Interviewer: The target is a DUF2591 domain-containing protein from Aeromonas, possibly a single domain of it: MMANTILVKTAELSGNALDWAVAKAAGLTEKDNGLRYDQLGRPTVAGEFAVSYQPSKNWGQCGSLIEKHNVWIGAPSKERPYWSAAIDFDDDESEAESPMVAVCRALVVKVFGDEVHVPAQLVGGAA

The starting design is a minibinder of 63 residues: SVSEEKRKELREKGLKAAKVIINQPDPYKAKRLAGRALSVLNSDEVPEDKKGEVEALKEIVAQ

Structure prediction before any mutation:
């Protein structure tokens, strides 16, 4: 399958596009994680069985990222009505309505910066 | 227990961030970031020439 990519602001990534970007940013490999991609380019990982890699929606997968990257998570407040996340002690913070999305965006910002090329077919709602 | 190598790594990252945090112009962001750095920085565990930065972070949090 040949896929075109589009440039997306990391702060706007969600769903499959975000999960794809996290798989790239996290440095998952076939050897260590059983990393593969389905026909749409969505990542899968393997333990006993292959499962979708959806760290933006899966607490177990997101928790591994939190642990590995020393992620700070801030709950919403009146001052900041969104979840926030930061890697290590970085000044850059990512925000989202979901703590898992905030964590995922923080990792993608850390590795790829404020914009990332993603396969166009993974951008939700584009069709 | 946390390894001594990991503790030293976190102290180094926290101290590296301290100068940036001290110069942060937004007082609410500075307070938030200073609290994070202080979670890994004990005054008795930093070099003498860096203890002033730890005290500056404490003052920011206290505001």
């Amino acid at each position: 399958m040949m896929a075109n990519t589009i440039l997306v602001k990391t702060a706007e990534l969600s769903g499959n596009a975000l999960d794809w970007a996290v798989a790239k940013a996290a440095g998952l490999t076939e050897k260590d994680n059983g990393l593969r991609y389905d026909q749409l380019g969505r990542p899968t990982v393997a333990g006993e069985f292959a499962v979708s890699y959806q760290p933006s929606k899966n607490w177990g997968q997101c928790g591994s990222l939190i642990e590995k990257h020393n992620v700070w998570i801030g709950a919403p407040s009146k001052e900041r009505p969104y979840w926030s996340a930061a890697i290590d002690f970085d000044d850059d913070e990512s925000e989202a309505e979901s703590p898992m999305v905030a964590v995922c965006r923080a990792l993608v910002v850390k590795v790829f910066g404020d914009e990332v090329h993603v396969p166009a077919q993974l951008v939700g709602g584009a069709a | 227990s946390v390894s001594e190598e990991k503790r030293k790594e976190l102290r180094e990252k926290g101290l590296k961030a301290a100068k940036v945090i001290i110069n942060q112009p937004d007082p609410y962001k500075a307070k938030r970031l200073a609290g994070r750095a202080l979670s890994v920085l004990n005054s008795d565990e930093v070099p003498e020439d860096k203890k002033g930065e730890v005290e500056a972070l404490k003052e920011i949090v206290a505001q």

How does it sit on the target?

Designer: It has no reliable placement. Every structure and binding outcome here is computed, and none comes from a measurement.

Interviewer: What does Arg36Tyr do, in the binder's second helix?

Designer: Predicted affinity is lower. An aromatic ring replaces a positive charge, but neither version docks convincingly, so contacts cannot say why. The starting design remains the current lead.

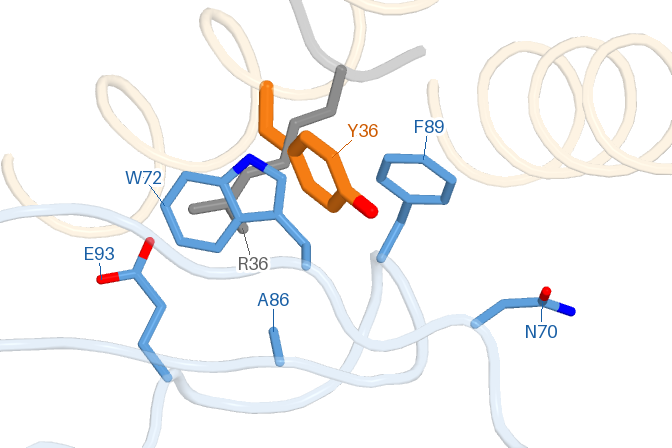
Arg36Tyr, with the old side chain gray, the new one orange, and target residues Asn70, Trp72, Ala86, Phe89 and Glu93 blue. The close-ups each come from a single predicted structure, whose polar contacts are dashed; only those that persist from model to model count as bonds in the text.

Interviewer: And Gln24His, in a binder loop?

Designer: That candidate far outperforms the start in silico and becomes the current lead. A credible pose appears, with His24 lying against the target's Asp91 and hydrogen bonding to it. Histidine can donate a hydrogen bond to a carboxylate, which may help settle the binder.

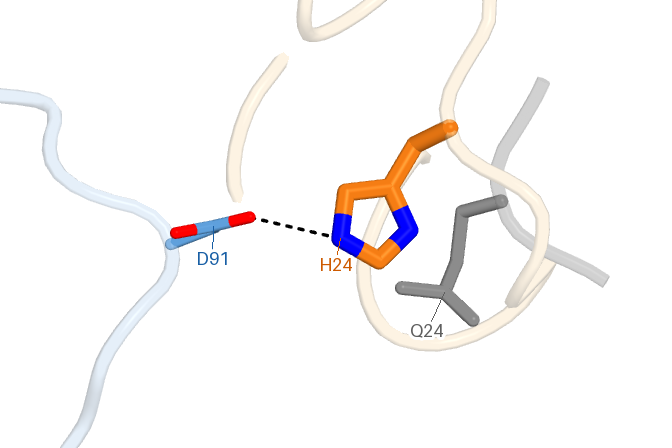
Gln24His beside target Asp91.

Interviewer: What about Val20Arg, in the first helix?

Designer: Predicted affinity is higher, and the mutation is kept. Valine has no consistent partner, whereas arginine hydrogen bonds to the backbone of target Phe89, probably thanks to its length and polar tip. The binder's Lys6 also gains a hydrogen bond to the backbone of target Glu67.

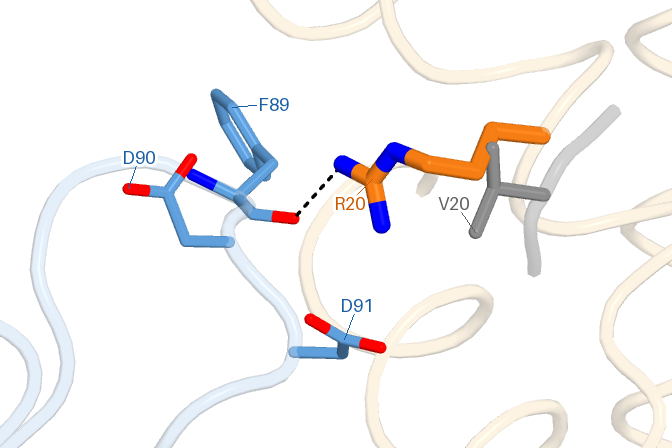
Val20Arg with target Phe89, Asp90 and Asp91.

Interviewer: How does Ala17Phe fare, on the same helix?

Designer: It is expected to hurt badly. Alanine just grazes target Phe89, and with phenylalanine the binder loses its defined placement. There may be too little room for a ring.

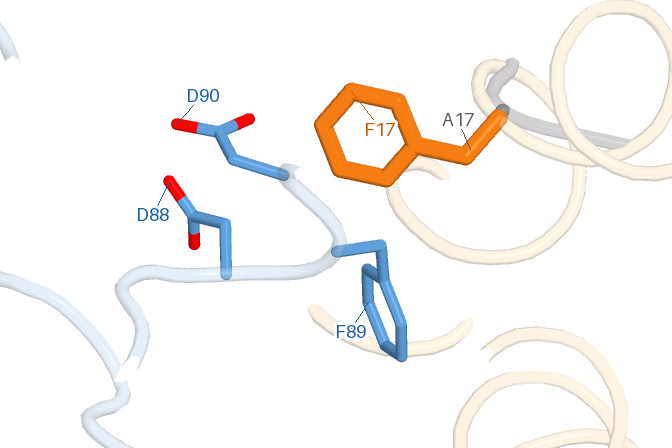
Ala17Phe laid onto the earlier design's pose, with target Asp88, Phe89 and Asp90.

Interviewer: And Ala37Val, on the second helix?

Designer: It is predicted to be advantageous and joins the current lead. Alanine only brushes target Phe89, while valine rests against it. The extra methyl groups plausibly fill a small gap beside that hydrophobic residue.

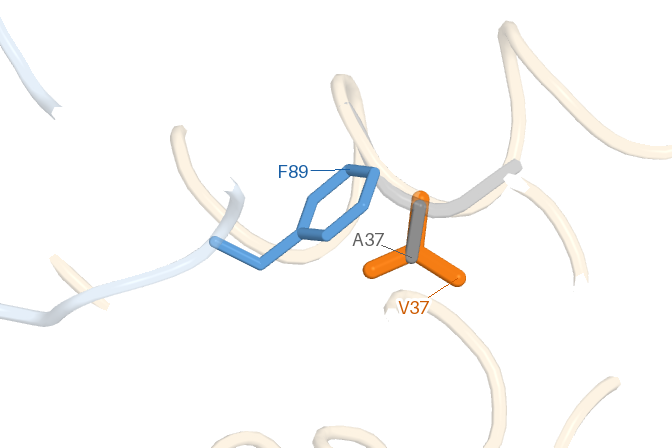
Ala37Val next to target Phe89.

Interviewer: What happens with Gly14Trp, in the first helix?

Designer: Predicted affinity is far lower. Glycine makes glancing contact with target Phe89, and the tryptophan candidate finds no dependable pose. Having no side chain here may be what lets the helix come close.

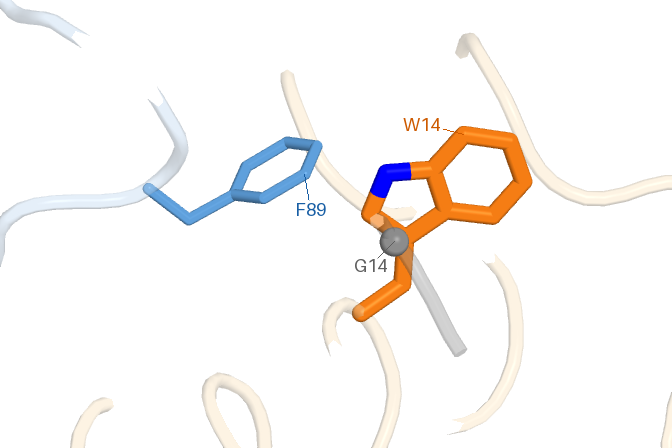
Gly14Trp with target Phe89.

Interviewer: What about Leu33Ile, in the second helix?

Designer: It is predicted to be tolerated, with no real change, so leucine stays. Leucine lies against target Asp91 and isoleucine against Phe89, apparently an even trade between side chains of equal size.

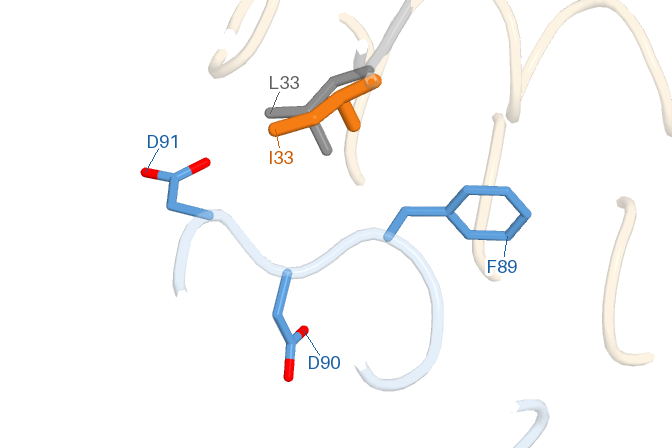
Leu33Ile with target Phe89, Asp90 and Asp91.

Interviewer: And Lys13Phe, in the first helix?

Designer: This one is predicted to be severely damaging. Lysine lies along target Asp88 and Phe89 and forms a salt bridge with Asp88. With phenylalanine the docking becomes uncertain, perhaps because a rigid, neutral ring cannot replace a flexible chain with a charged tip.

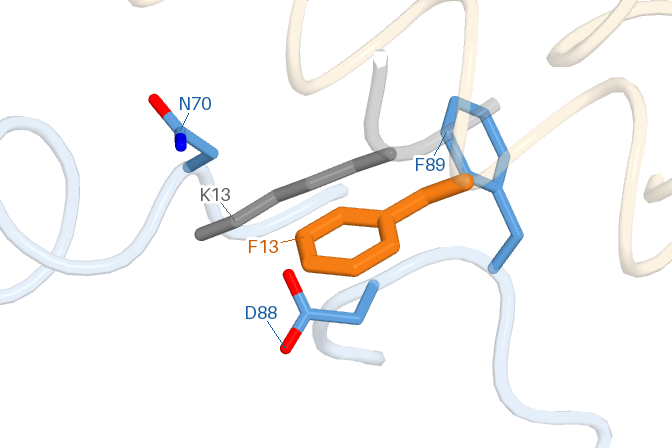
Lys13Phe with target Asn70, Asp88 and Phe89.

Interviewer: How does Ser39Asn do, in the second helix?

Designer: It underperforms heavily in silico. Serine skims target Trp72, and asparagine keeps no regular contact. Meanwhile the binder's Lys29 and Leu33 gain packing against target Asp91 and Phe89, respectively. These changes don't explain so large a drop.

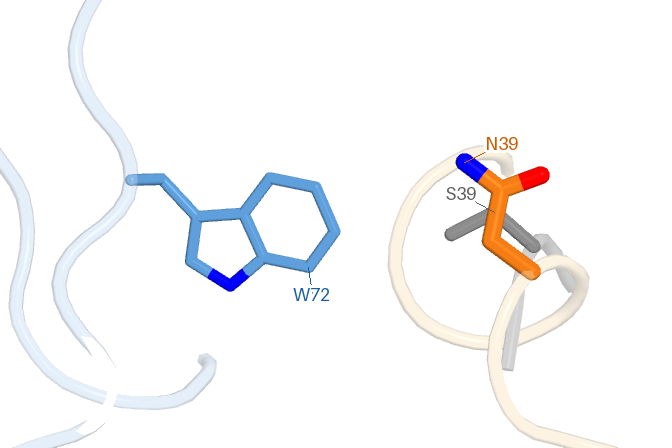
Ser39Asn near target Trp72.

Interviewer: And the loop mutation Ser43Asp?

Designer: Predicted affinity is essentially unchanged, and serine stays. Neither residue engages the target consistently, so the added charge probably sits too far away to matter.

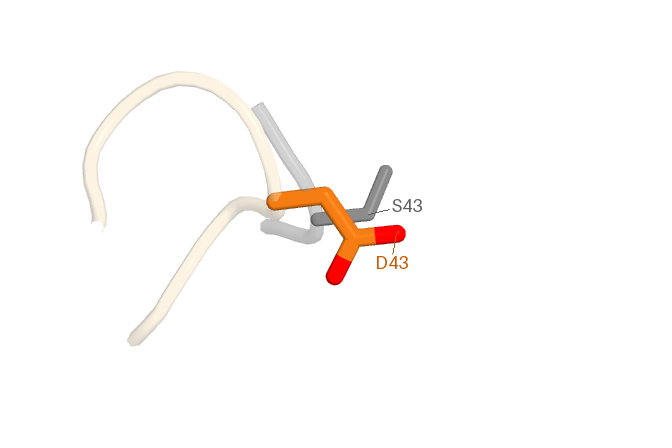
Ser43Asp, with no target residue close enough to draw.

Interviewer: What does Gly14Tyr do?

Designer: It is expected to hurt greatly. Glycine's light touch on target Phe89 goes, tyrosine finds no lasting partner, and the binder shifts. Its Arg20 gains a hydrogen bond to the backbone of target Asp90, and its His24 packs and hydrogen bonds with target Asp92. However, binder Lys6 loses its hydrogen bonds to target Glu67 and Asn70, and binder Glu9 its bond to Asn70. As with tryptophan, bulk seems to be the trouble.

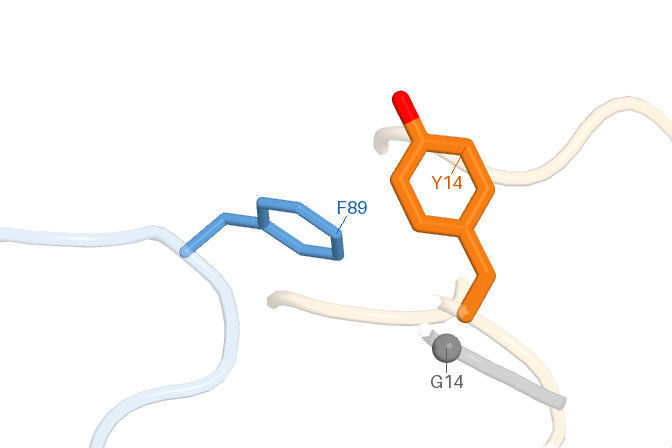
Gly14Tyr, with the old binder laid onto the new pose and target Phe89 drawn.

Interviewer: And Val37Phe?

Designer: Predicted affinity is much lower, so valine stays. Both residues press against target Phe89. Binder Leu33 gains packing there and binder Lys6 bonds to the backbone of target Lys68, but binder Val40 loses Phe89 and binder Glu9 loses its hydrogen bond to target Asn70. With valine ahead of both alanine and phenylalanine, an intermediate size seems to fit.

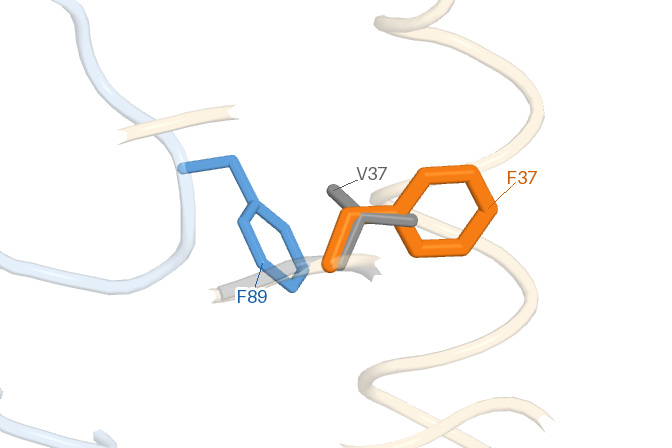
Val37Phe beside target Phe89.

Interviewer: What about Arg36Ile?

Designer: It falls far below the current lead in silico. Arginine lies against target Trp72 and Phe89 and makes a salt bridge with Glu93, while isoleucine leaves no trustworthy pose. Tyrosine also underperforms here, in the starting design, suggesting that reach combined with positive charge matters.

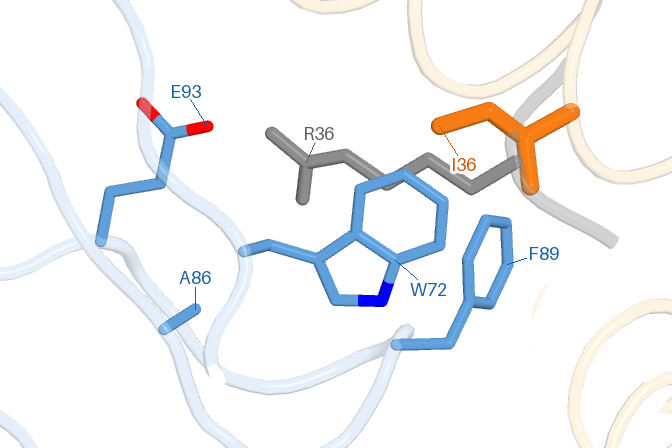
Arg36Ile with target Trp72, Ala86, Phe89 and Glu93.

Interviewer: How does His24Ser compare?

Designer: It is predicted to be tolerated, about level with the current lead, which keeps histidine. Serine gives up the hydrogen bond to target Asp91 and makes no regular contact instead. Despite histidine's earlier benefit, that bond seems dispensable now, perhaps because Arg20 and Val37 help hold the binder in place.

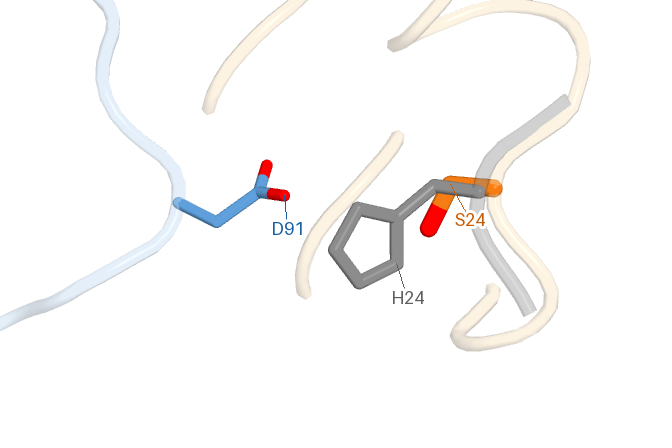
His24Ser near target Asp91.

Interviewer: And Lys6His, in the first helix?

Designer: That is expected to hurt. Lysine hydrogen bonds to target Asn70 and the backbone of Glu67, and the shorter histidine apparently reaches neither. Binder Glu9 also loses its bond to Asn70, though it no longer sits by the like charge of target Asp88.

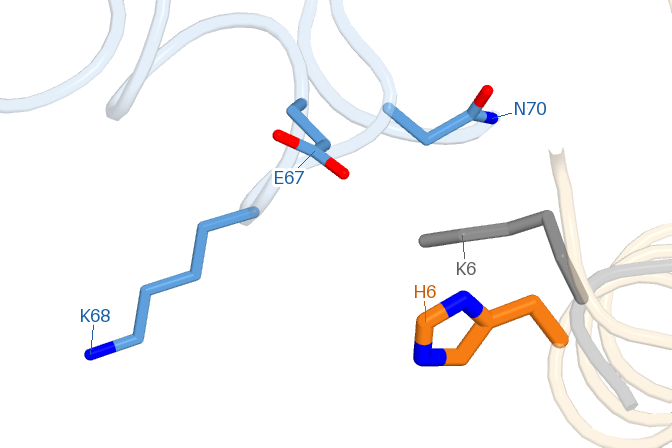
Lys6His with target Glu67, Lys68 and Asn70.

Interviewer: What does Val40Leu do, in the second helix?

Designer: It is predicted to be very damaging. Valine fits against target Trp72 and Phe89, whereas leucine keeps only Phe89. Hydrogen bonds from binder Lys6 to the target's Glu67 backbone and from binder Glu9 to target Asn70 also disappear. The longer side chain may nudge the binder out of register.

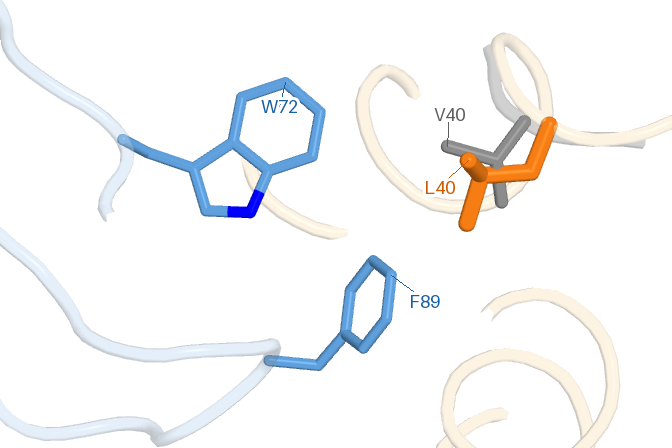
Val40Leu with target Trp72 and Phe89.

Interviewer: Which design comes out best overall?

Designer: The one carrying Gln24His, Val20Arg and Ala37Val, whose predicted affinity is far higher than the start's and whose interface is modelled with confidence: SVSEEKRKELREKGLKAAKRIINHPDPYKAKRLAGRVLSVLNSDEVPEDKKGEVEALKEIVAQ

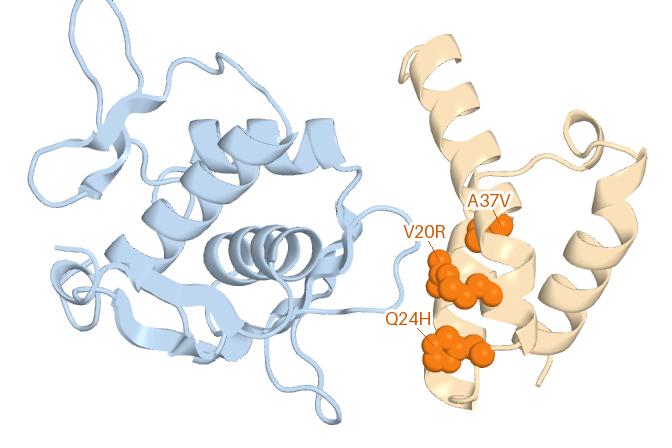
The whole final complex, with the target pale blue, the binder pale orange, and the side chains that differ from the start as orange spheres.

Interviewer: So what does this target want from a binder?

Designer: The predictions favor two helices fitted closely around the target's loop residue Phe89. Binder Leu10, Lys13, Arg36, Val37 and Val40 surround it, and Arg36 and Val40 also cover Trp72 on a target strand. Valine is the best residue tried at binder positions 37 and 40.

Around that core, they favor long, positive side chains. Binder Lys13 pairs with target Asp88, binder Arg20 with Asp91, and binder Arg32 and Arg36 with Glu93, while binder Lys6 hydrogen bonds to target Glu67 and Asn70. Binder Leu10 and Arg32 are never varied, so their importance rests on contacts alone. There is some latitude in the binder, with histidine or serine at 24, leucine or isoleucine at 33, and serine or aspartate at 43.

The predictions argue against aromatic bulk at binder positions 14, 17 and 37, leucine at 40, asparagine at 39, and giving up the long, charged side chains at 6, 13 and 36.